# Sequence variants of a nanobody against an unannotated Actinomycetota protein

Target, an unannotated protein from Actinomycetota (possibly a single domain of it): MRVVLDTNVFVSAAIQNGASHQIVDHLIRDNSDELVICYEILSELRDVLVSRPRLRKWISLDDAELYVEMIQLRFNFVPNPTDIIPISRDSDDDFILALAQRERADYVVSGDKDLLVLQIPELSIVTPAEFVTILKRNS

Starting nanobody, numbered sequentially along the chain: QVQLQESGGGLVQPGGSLRLSCAASGDVRLIYDRGWYRQSPGKQRELVATIDILGFTTHVYSVKGRFTISRENAKNAWYLQMNSLKPEDTGVYYCHAQDVFRRSSWGQGTQVTVSS

Predicted structure:
């Protein structure tokens, strides 16, 4: 499966041992499923984990930098999407959809209700918990 | 390449404690997952515990509550604190590292013997 994770899935995976952590851990350890990621997503992740002071109670600066470096080393990156067509209420959601459609992803994993309500042909938009269920069924 | 060296094994009475240490050298920044395995006489090597770069841990059921894995990222080291040791914990303990490309590195092993 080819999957896009929104930035908050990576953030949640870094600070809590839950569904988001299981998904990111699976993608790091297993080549059977492919992460679709671009440098804008990595840059946003770095800004959240490294630059926001409130996250220090959940993850140290050193651990945040190691996590971001590990993602950069582990995964192959595709170009940032351009010519983004507004489909939703939010331009950040349109960015994720443009990436997923250009790259022909099978899934977008997000907790964002504005994304989750969309019905897009050949693209499934699911929560982290739903995607963990999908991973277990296909294993 | 990553090189691993265990220390801290030995002979201990039932109910006693030991602390195992693993020191890593070489291409350590690629290490994603760290762990301890053990091999009891007549059995296959089995997982004991893991800790990732974020500090999330797993422990097999038979050691849960008695053994604790921990790490020091600055020293490229991880540890296994073993409490309430039983004769069935006897075996050779190996530290293990897996990098982001799923390449494994193993230590040479340290003997743990739990005996009256």
């Amino acid at each position: 499966m080819r999957v896009v994770l929104d930035t908050n899935v990576f953030v949640s995976a870094a600070i809590q041992n839950g569904a988001s952590h299981q998904i990111v851990d699976h993608l790091i350890r297993d080549n059977s499923d492919e992460l679709v990621i671009c440098y804008e997503i990595l840059s946003e992740l770095r800004d959240v984990l490294v630059s926001r002071p409130r996250l220090r109670k959940w993850i140290s600066l050193d651990d945040a930098e190691l996590y971001v470096e590990m993602i950069q080393l582990r995964f192959n990156f595709v170009p940032n999407p351009t010519d983004i067509i507004p489909i939703s209420r939010d331009s950040d959601d349109d960015f994720i959809l443009a990436l997923a459609q250009r790259e022909r992803a099978d899934y977008v994993v997000s907790g964002d209700k504005d994304l989750l309500v969309l019905q897009i042909p050949e693209l499934s938009i699911v929560t982290p918990a739903e995607f963990v269920t999908i991973l277990k069924r296909n294993s | 390449q990553v090189q691993l060296q265990e220390s801290g094994g030995g002979l201990v009475q039932p109910g006693g404690s030991l602390r195992l240490s693993c020191a890593a050298s070489g291409d350590v920044r690629l290490i994603y997952d760290r762990g301890w395995y053990r091999q009891s006489p007549g059995k296959q090597r089995e997982l004991v515990a893991t800790i990732d770069i974020l500090g999330f841990t797993t422990h097999v059921y038979s050691v849960k509550g008695r053994f604790t894995i921990s790490r020091e990222n600055a020293k490229n080291a991880w540890y296994l604190q073993m409490n309430s040791l039983k004769p069935e914990d006897t075996g050779v303990y190996y530290c293990h590292a897996q990098d982001v490309f799923r390449r494994s590195s193993w230590g040479q092993g340290t003997q743990v013997t739990v005996s009256s």

All structures and binding effects described here were computed, and none has been tested by experiment.

1. R29I+R102H left predicted affinity essentially unchanged. In CDR1 of the binder, R29 had formed a salt bridge with target E69, whereas isoleucine only rested against that residue. In CDR3, R102 had lain against target R29 and N31; histidine hydrogen-bonded to N31 and to the target backbone from I28 to D30. A loss at one site may have offset a gain at the other, but the two were not separated. The starting design remained the parent sequence.

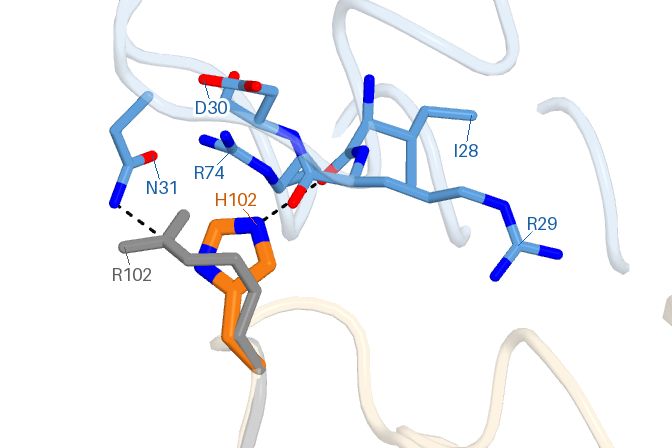
Binder edit R102H, with the old side chain in gray, the new one in orange and target I28, R29, D30, N31 and R74 in blue. These views use one predicted model apiece and draw its polar contacts as dashes; the text goes by what most predictions agree on, which may be fewer bonds.

2. D52S+V100D was strongly disfavored by the calculation. Binder D52 (CDR2) had sat near the like charge of target D25, while V100 (CDR3) had contacted target M70 and R74 and hydrogen-bonded to R74 through its backbone. The variant could not be placed reliably on the target, so its contacts are unknown. A carboxylate beside the nonpolar M70 is a plausible cause, although D52S may have contributed. Neither edit was kept.

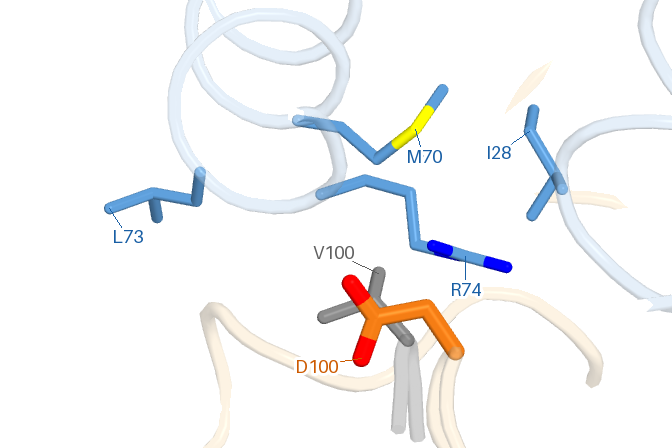
Binder edit V100D beside target I28, M70, L73 and R74.

3. With D52N, predicted affinity increased. Asparagine is close to aspartate in size but uncharged, so the edit removed the like-charge pairing with target D25. The new amide hydrogen-bonded to target H21, and binder Y32 added packing against D25. Relief of repulsion and the new hydrogen bond probably both helped. This variant became the parent sequence.

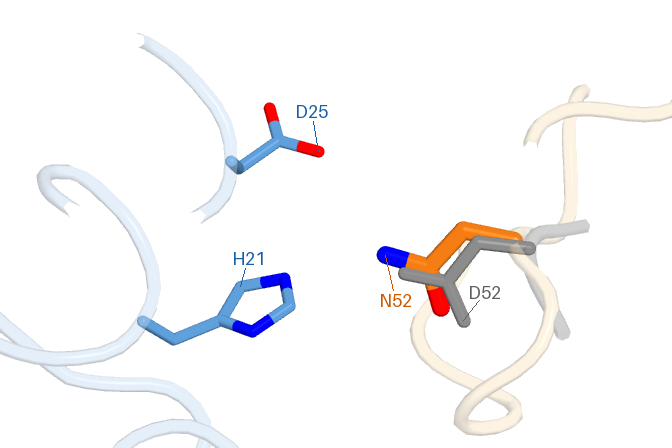
Binder edit D52N with target H21 and D25.

4. Y32Q+F56L came out far behind in the prediction. Binder Y32 (CDR1) had hydrogen-bonded to target D25 and lain along I28, R29 and M70. Binder F56 (CDR2) had covered target A14 through N17, together with H21, where helix meets loop. No dependable complex emerged for the variant. Removing both aromatic rings presumably cost too much contact surface, though the share of each was unresolved, and the parent sequence was retained.

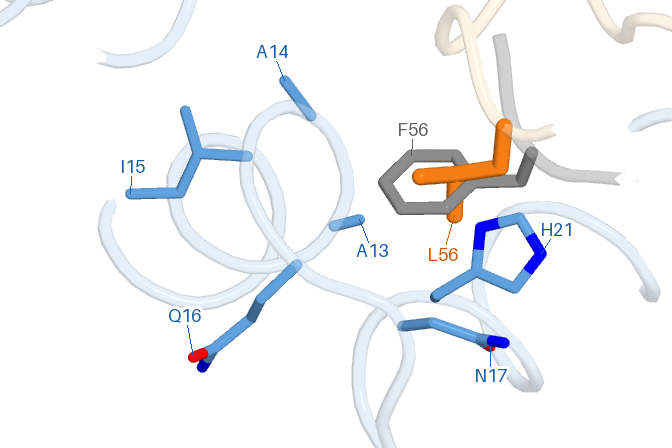
Binder edit F56L near target residues A13 to N17 and H21.

5. Predicted affinity was higher for I53V+V100I. In CDR2, the smaller V53 preserved the contacts of isoleucine with target L66 and M70. In CDR3, the larger I100 kept those of valine, including the backbone hydrogen bond to target R74, and also reached L73. Binder Y32 lost contact with target M70, as did framework residue N73 with target L66. Fuller coverage of this largely nonpolar helix face could explain the gain, but neither edit was tested alone. Both were carried forward.

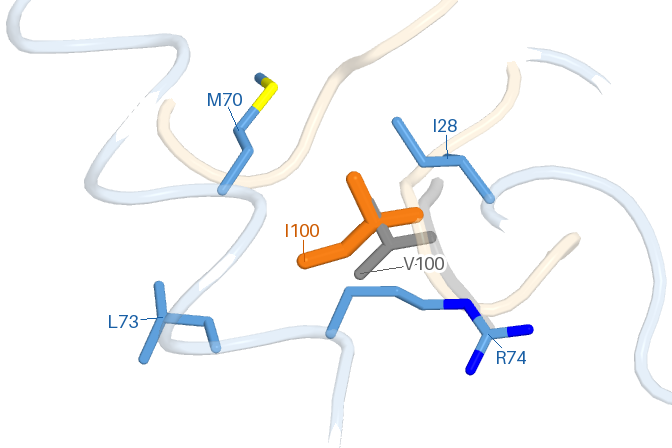
Binder edit V100I with target I28, M70, L73 and R74.

6. F56I lowered predicted affinity. Isoleucine still touched target N17 and H21 but lost the contacts that phenylalanine had made with A14, I15 and Q16. Hydrophobicity alone thus seemed insufficient, probably because a short, branched side chain cannot span the same surface as a flat ring. The edit was discarded.

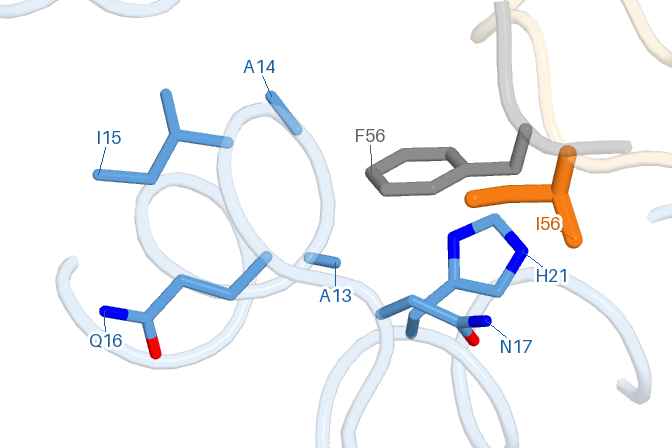
Binder edit F56I beside target residues A13 to N17 and H21.

7. For F56N, predicted affinity was much lower. Asparagine hydrogen-bonded to target N17 and stayed against H21, but likewise gave up A14, I15 and Q16. Binder L54 gained contacts with target H21 and D25. Farther away, binder D33 and R102 lost their packing against target R29, and I100 lost its backbone hydrogen bond to target R74. The polar contact apparently could not replace the ring, whose removal seemed to unsettle the wider interface. F56 was retained.

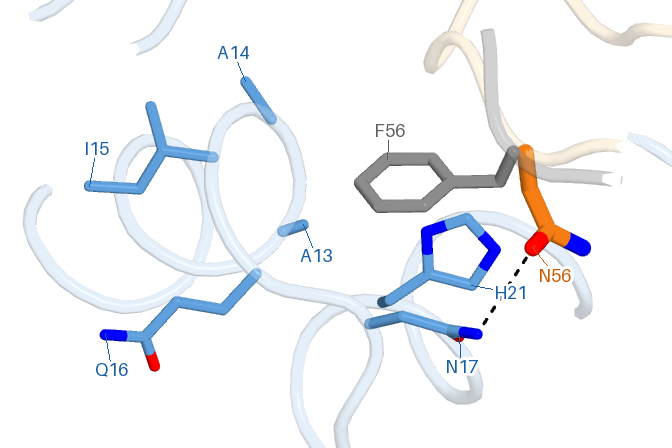
Binder edit F56N with target residues A13 to N17 and H21.

8. I31L+G55Y came out ahead in the prediction. Binder position 31 (CDR1) only grazed target M70, whether as isoleucine or leucine. At position 55 (CDR2), glycine had made no consistent contact, and tyrosine merely brushed target D63. Binder L30 gained packing against target L73, while framework residues R71 and N73 lost their salt bridge and hydrogen bond, respectively, to target D63. The contacts of the edited residues did not explain the gain, which may have been indirect. Both edits entered the parent sequence.

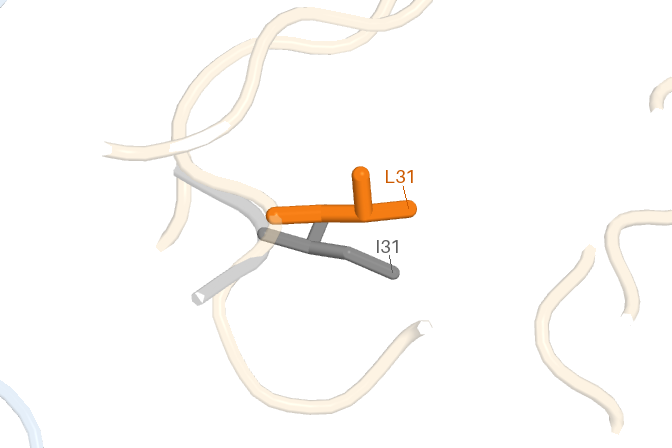
Binder edit I31L, with no target residue near enough to be drawn.

9. Y32M caused a large decrease in predicted affinity. Tyrosine had hydrogen-bonded to target D25 and packed against D25, I28 and R29; with methionine, the model found no trustworthy binding arrangement. Methionine has neither a rigid ring nor a hydroxyl, so this site probably depends on one or both. The parent sequence kept Y32.

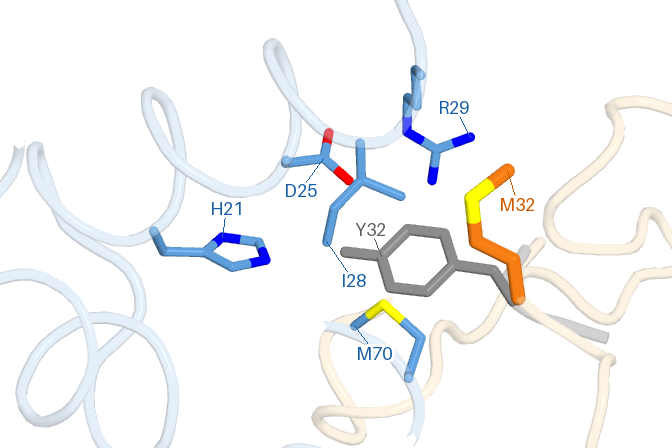
Binder edit Y32M among target H21, D25, I28, R29 and M70.

10. D33Q+R102H was favored by the calculation. In CDR1, glutamine lay against target R29, as aspartate had. Binder R102 had contacted target R29, D30 and N31, but with its positive charge close to target R74. Histidine, which is mostly neutral, hydrogen-bonded to R74, N31 and the backbone of I28 on the target. Exchanging repulsion for hydrogen bonds is an attractive explanation, yet R102H had brought no net gain alongside R29I in variant 1, and D33Q may also have mattered. Both edits were adopted.

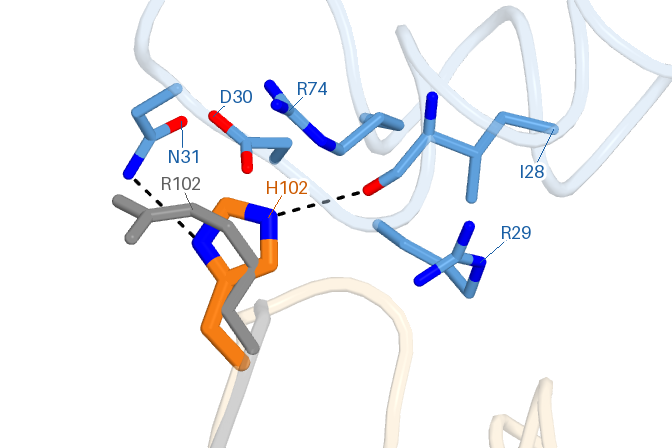
Binder edit R102H near target I28, R29, D30, N31 and R74.

11. With L30R+F56N, predicted affinity fell sharply. Binder L30 (CDR1) had rested against target L73, and F56 against A14 through N17 and H21. The variant gave no reliable bound structure. Because F56N alone had been strongly disfavored in variant 7, the result said little about arginine at position 30. The parent sequence was unchanged.

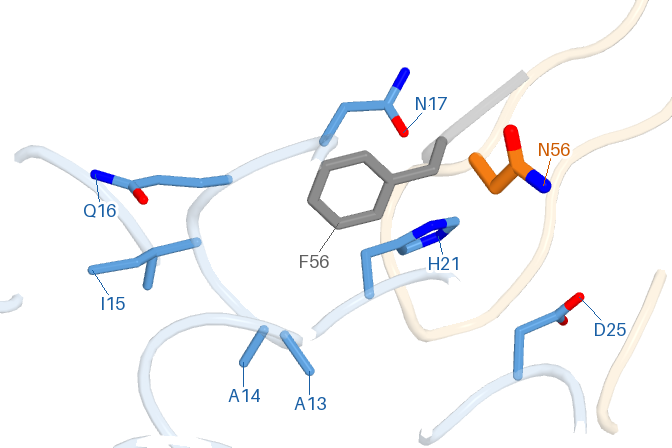
Binder edit F56N beside target residues A13 to N17, H21 and D25.

12. L30A came out behind in the prediction. Alanine lost the contact that leucine had made with target L73 and only skimmed M70, and a new contact between binder L54 and target D63 evidently did not compensate. This suggested that position 30 benefits from a nonpolar side chain long enough to reach L73. Leucine was kept.

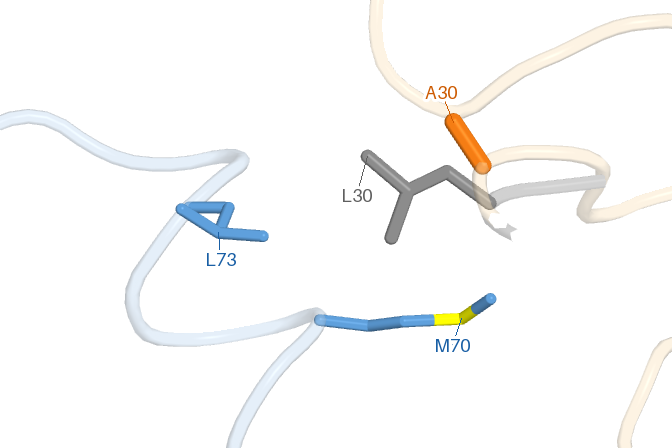
Binder edit L30A with target M70 and L73.

13. Predicted affinity decreased with Q33D+H102G. Aspartate at binder position 33 preserved the packing against target R29 and added a salt bridge to it. Glycine at 102, however, made no lasting contact, forfeiting the hydrogen bonds of histidine to target I28, N31 and R74. That loss probably outweighed the salt bridge, although the edits were not examined separately. Neither was carried forward.

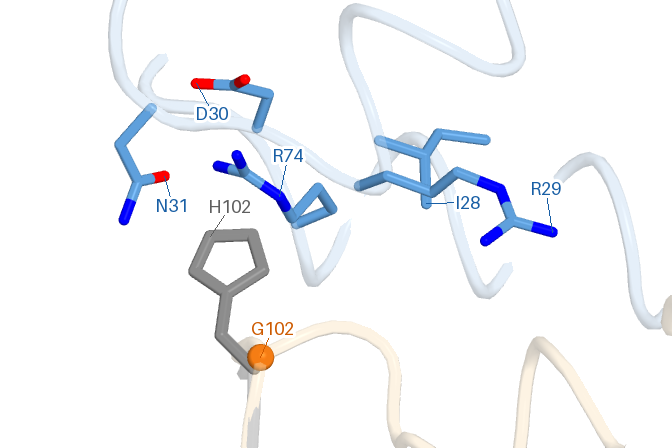
Binder edit H102G near target I28, R29, D30, N31 and R74.

14. The calculation heavily disfavored L54Q+F101L. Binder L54 (CDR2) had packed against target A14 and Y67; glutamine stayed against Y67 and hydrogen-bonded to the backbone of A13 and A14. In CDR3, the slight contact of F101 with target L73 disappeared with leucine. Binder Y32 regained target M70, but binder L30, Q33 and N52 lost their interactions with target L73, R29 and H21, respectively. Either edit could have shifted the binder enough to cause these scattered losses, and both were dropped.

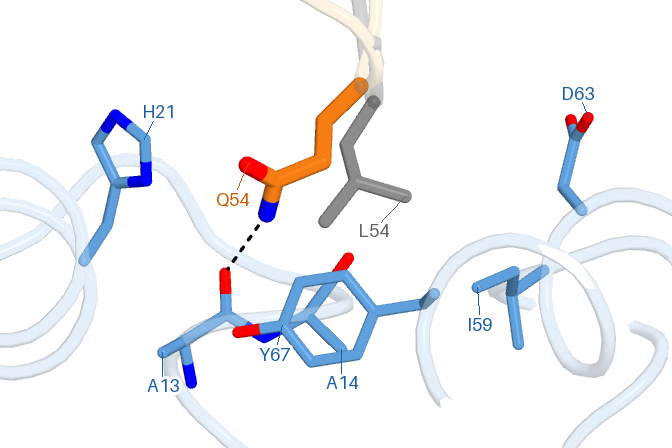
Binder edit L54Q among target A13, A14, H21, I59, D63 and Y67.

15. F56Y+I100Y had far lower predicted affinity. Binder F56 had covered target A14 through N17 and H21, and I100 had contacted target M70, L73 and R74. No credible complex was obtained for the variant. An added hydroxyl at 56 or a bulky ring at 100 may have been hard to accommodate, but the cause could not be assigned. The parent sequence was left as it was.

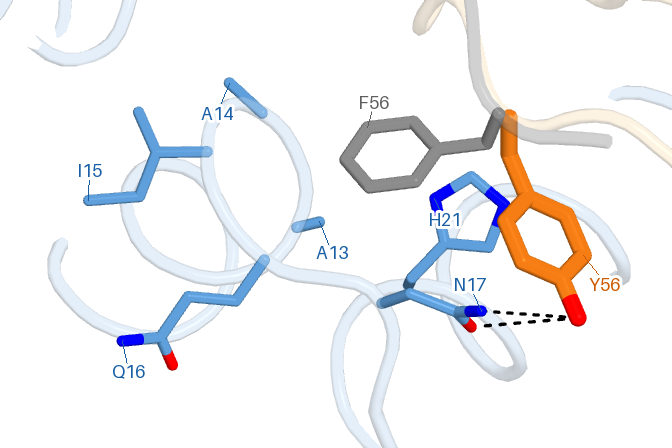
Binder edit F56Y with target residues A13 to N17 and H21.

The best design overall was variant 10, which carried I31L+D33Q+D52N+I53V+G55Y+V100I+R102H. It came out far ahead of the starting design in the prediction, and its interface was modeled with confidence.

Final sequence: QVQLQESGGGLVQPGGSLRLSCAASGDVRLLYQRGWYRQSPGKQRELVATINVLYFTTHVYSVKGRFTISRENAKNAWYLQMNSLKPEDTGVYYCHAQDIFHRSSWGQGTQVTVSS

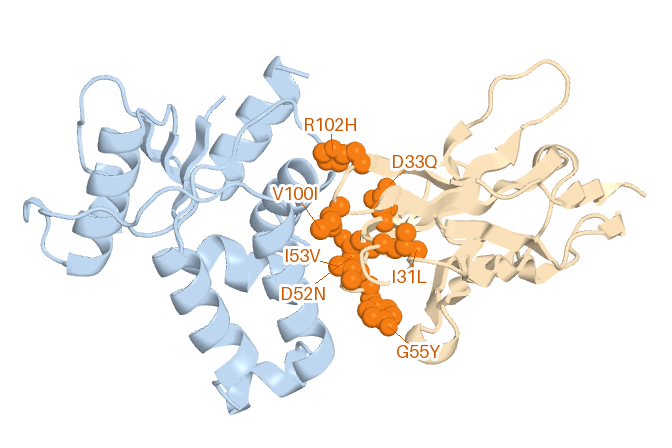
The whole final complex, with the target in pale blue, the binder in pale orange and side chains that differ from the start as orange spheres.

Taken together, the predictions favored aromatic residues at two binder positions: tyrosine at 32, against target D25, I28 and R29, and phenylalanine at 56, across target A14 through N17 and H21. They also favored aliphatic coverage of the target helix bearing L66, Y67, M70 and L73, supplied by binder L30, V53, L54 and I100, although only L30 was probed alone. At binder position 52, they preferred a neutral amide, which hydrogen-bonded to target H21 and D25 in the final model. Binder H102, favored in combination with Q33, supplied hydrogen bonds to target I28, N31 and R74, while binder R29 kept its salt bridge to target E69. The calculations argued against an acidic side chain facing target D25, replacing the ring at 32 or 56 with a nonaromatic side chain, and shortening L30 to alanine. Less certainly, because these edits came in pairs, they disfavored a charged or bulky residue at 100, a polar one at 54 and glycine at 102.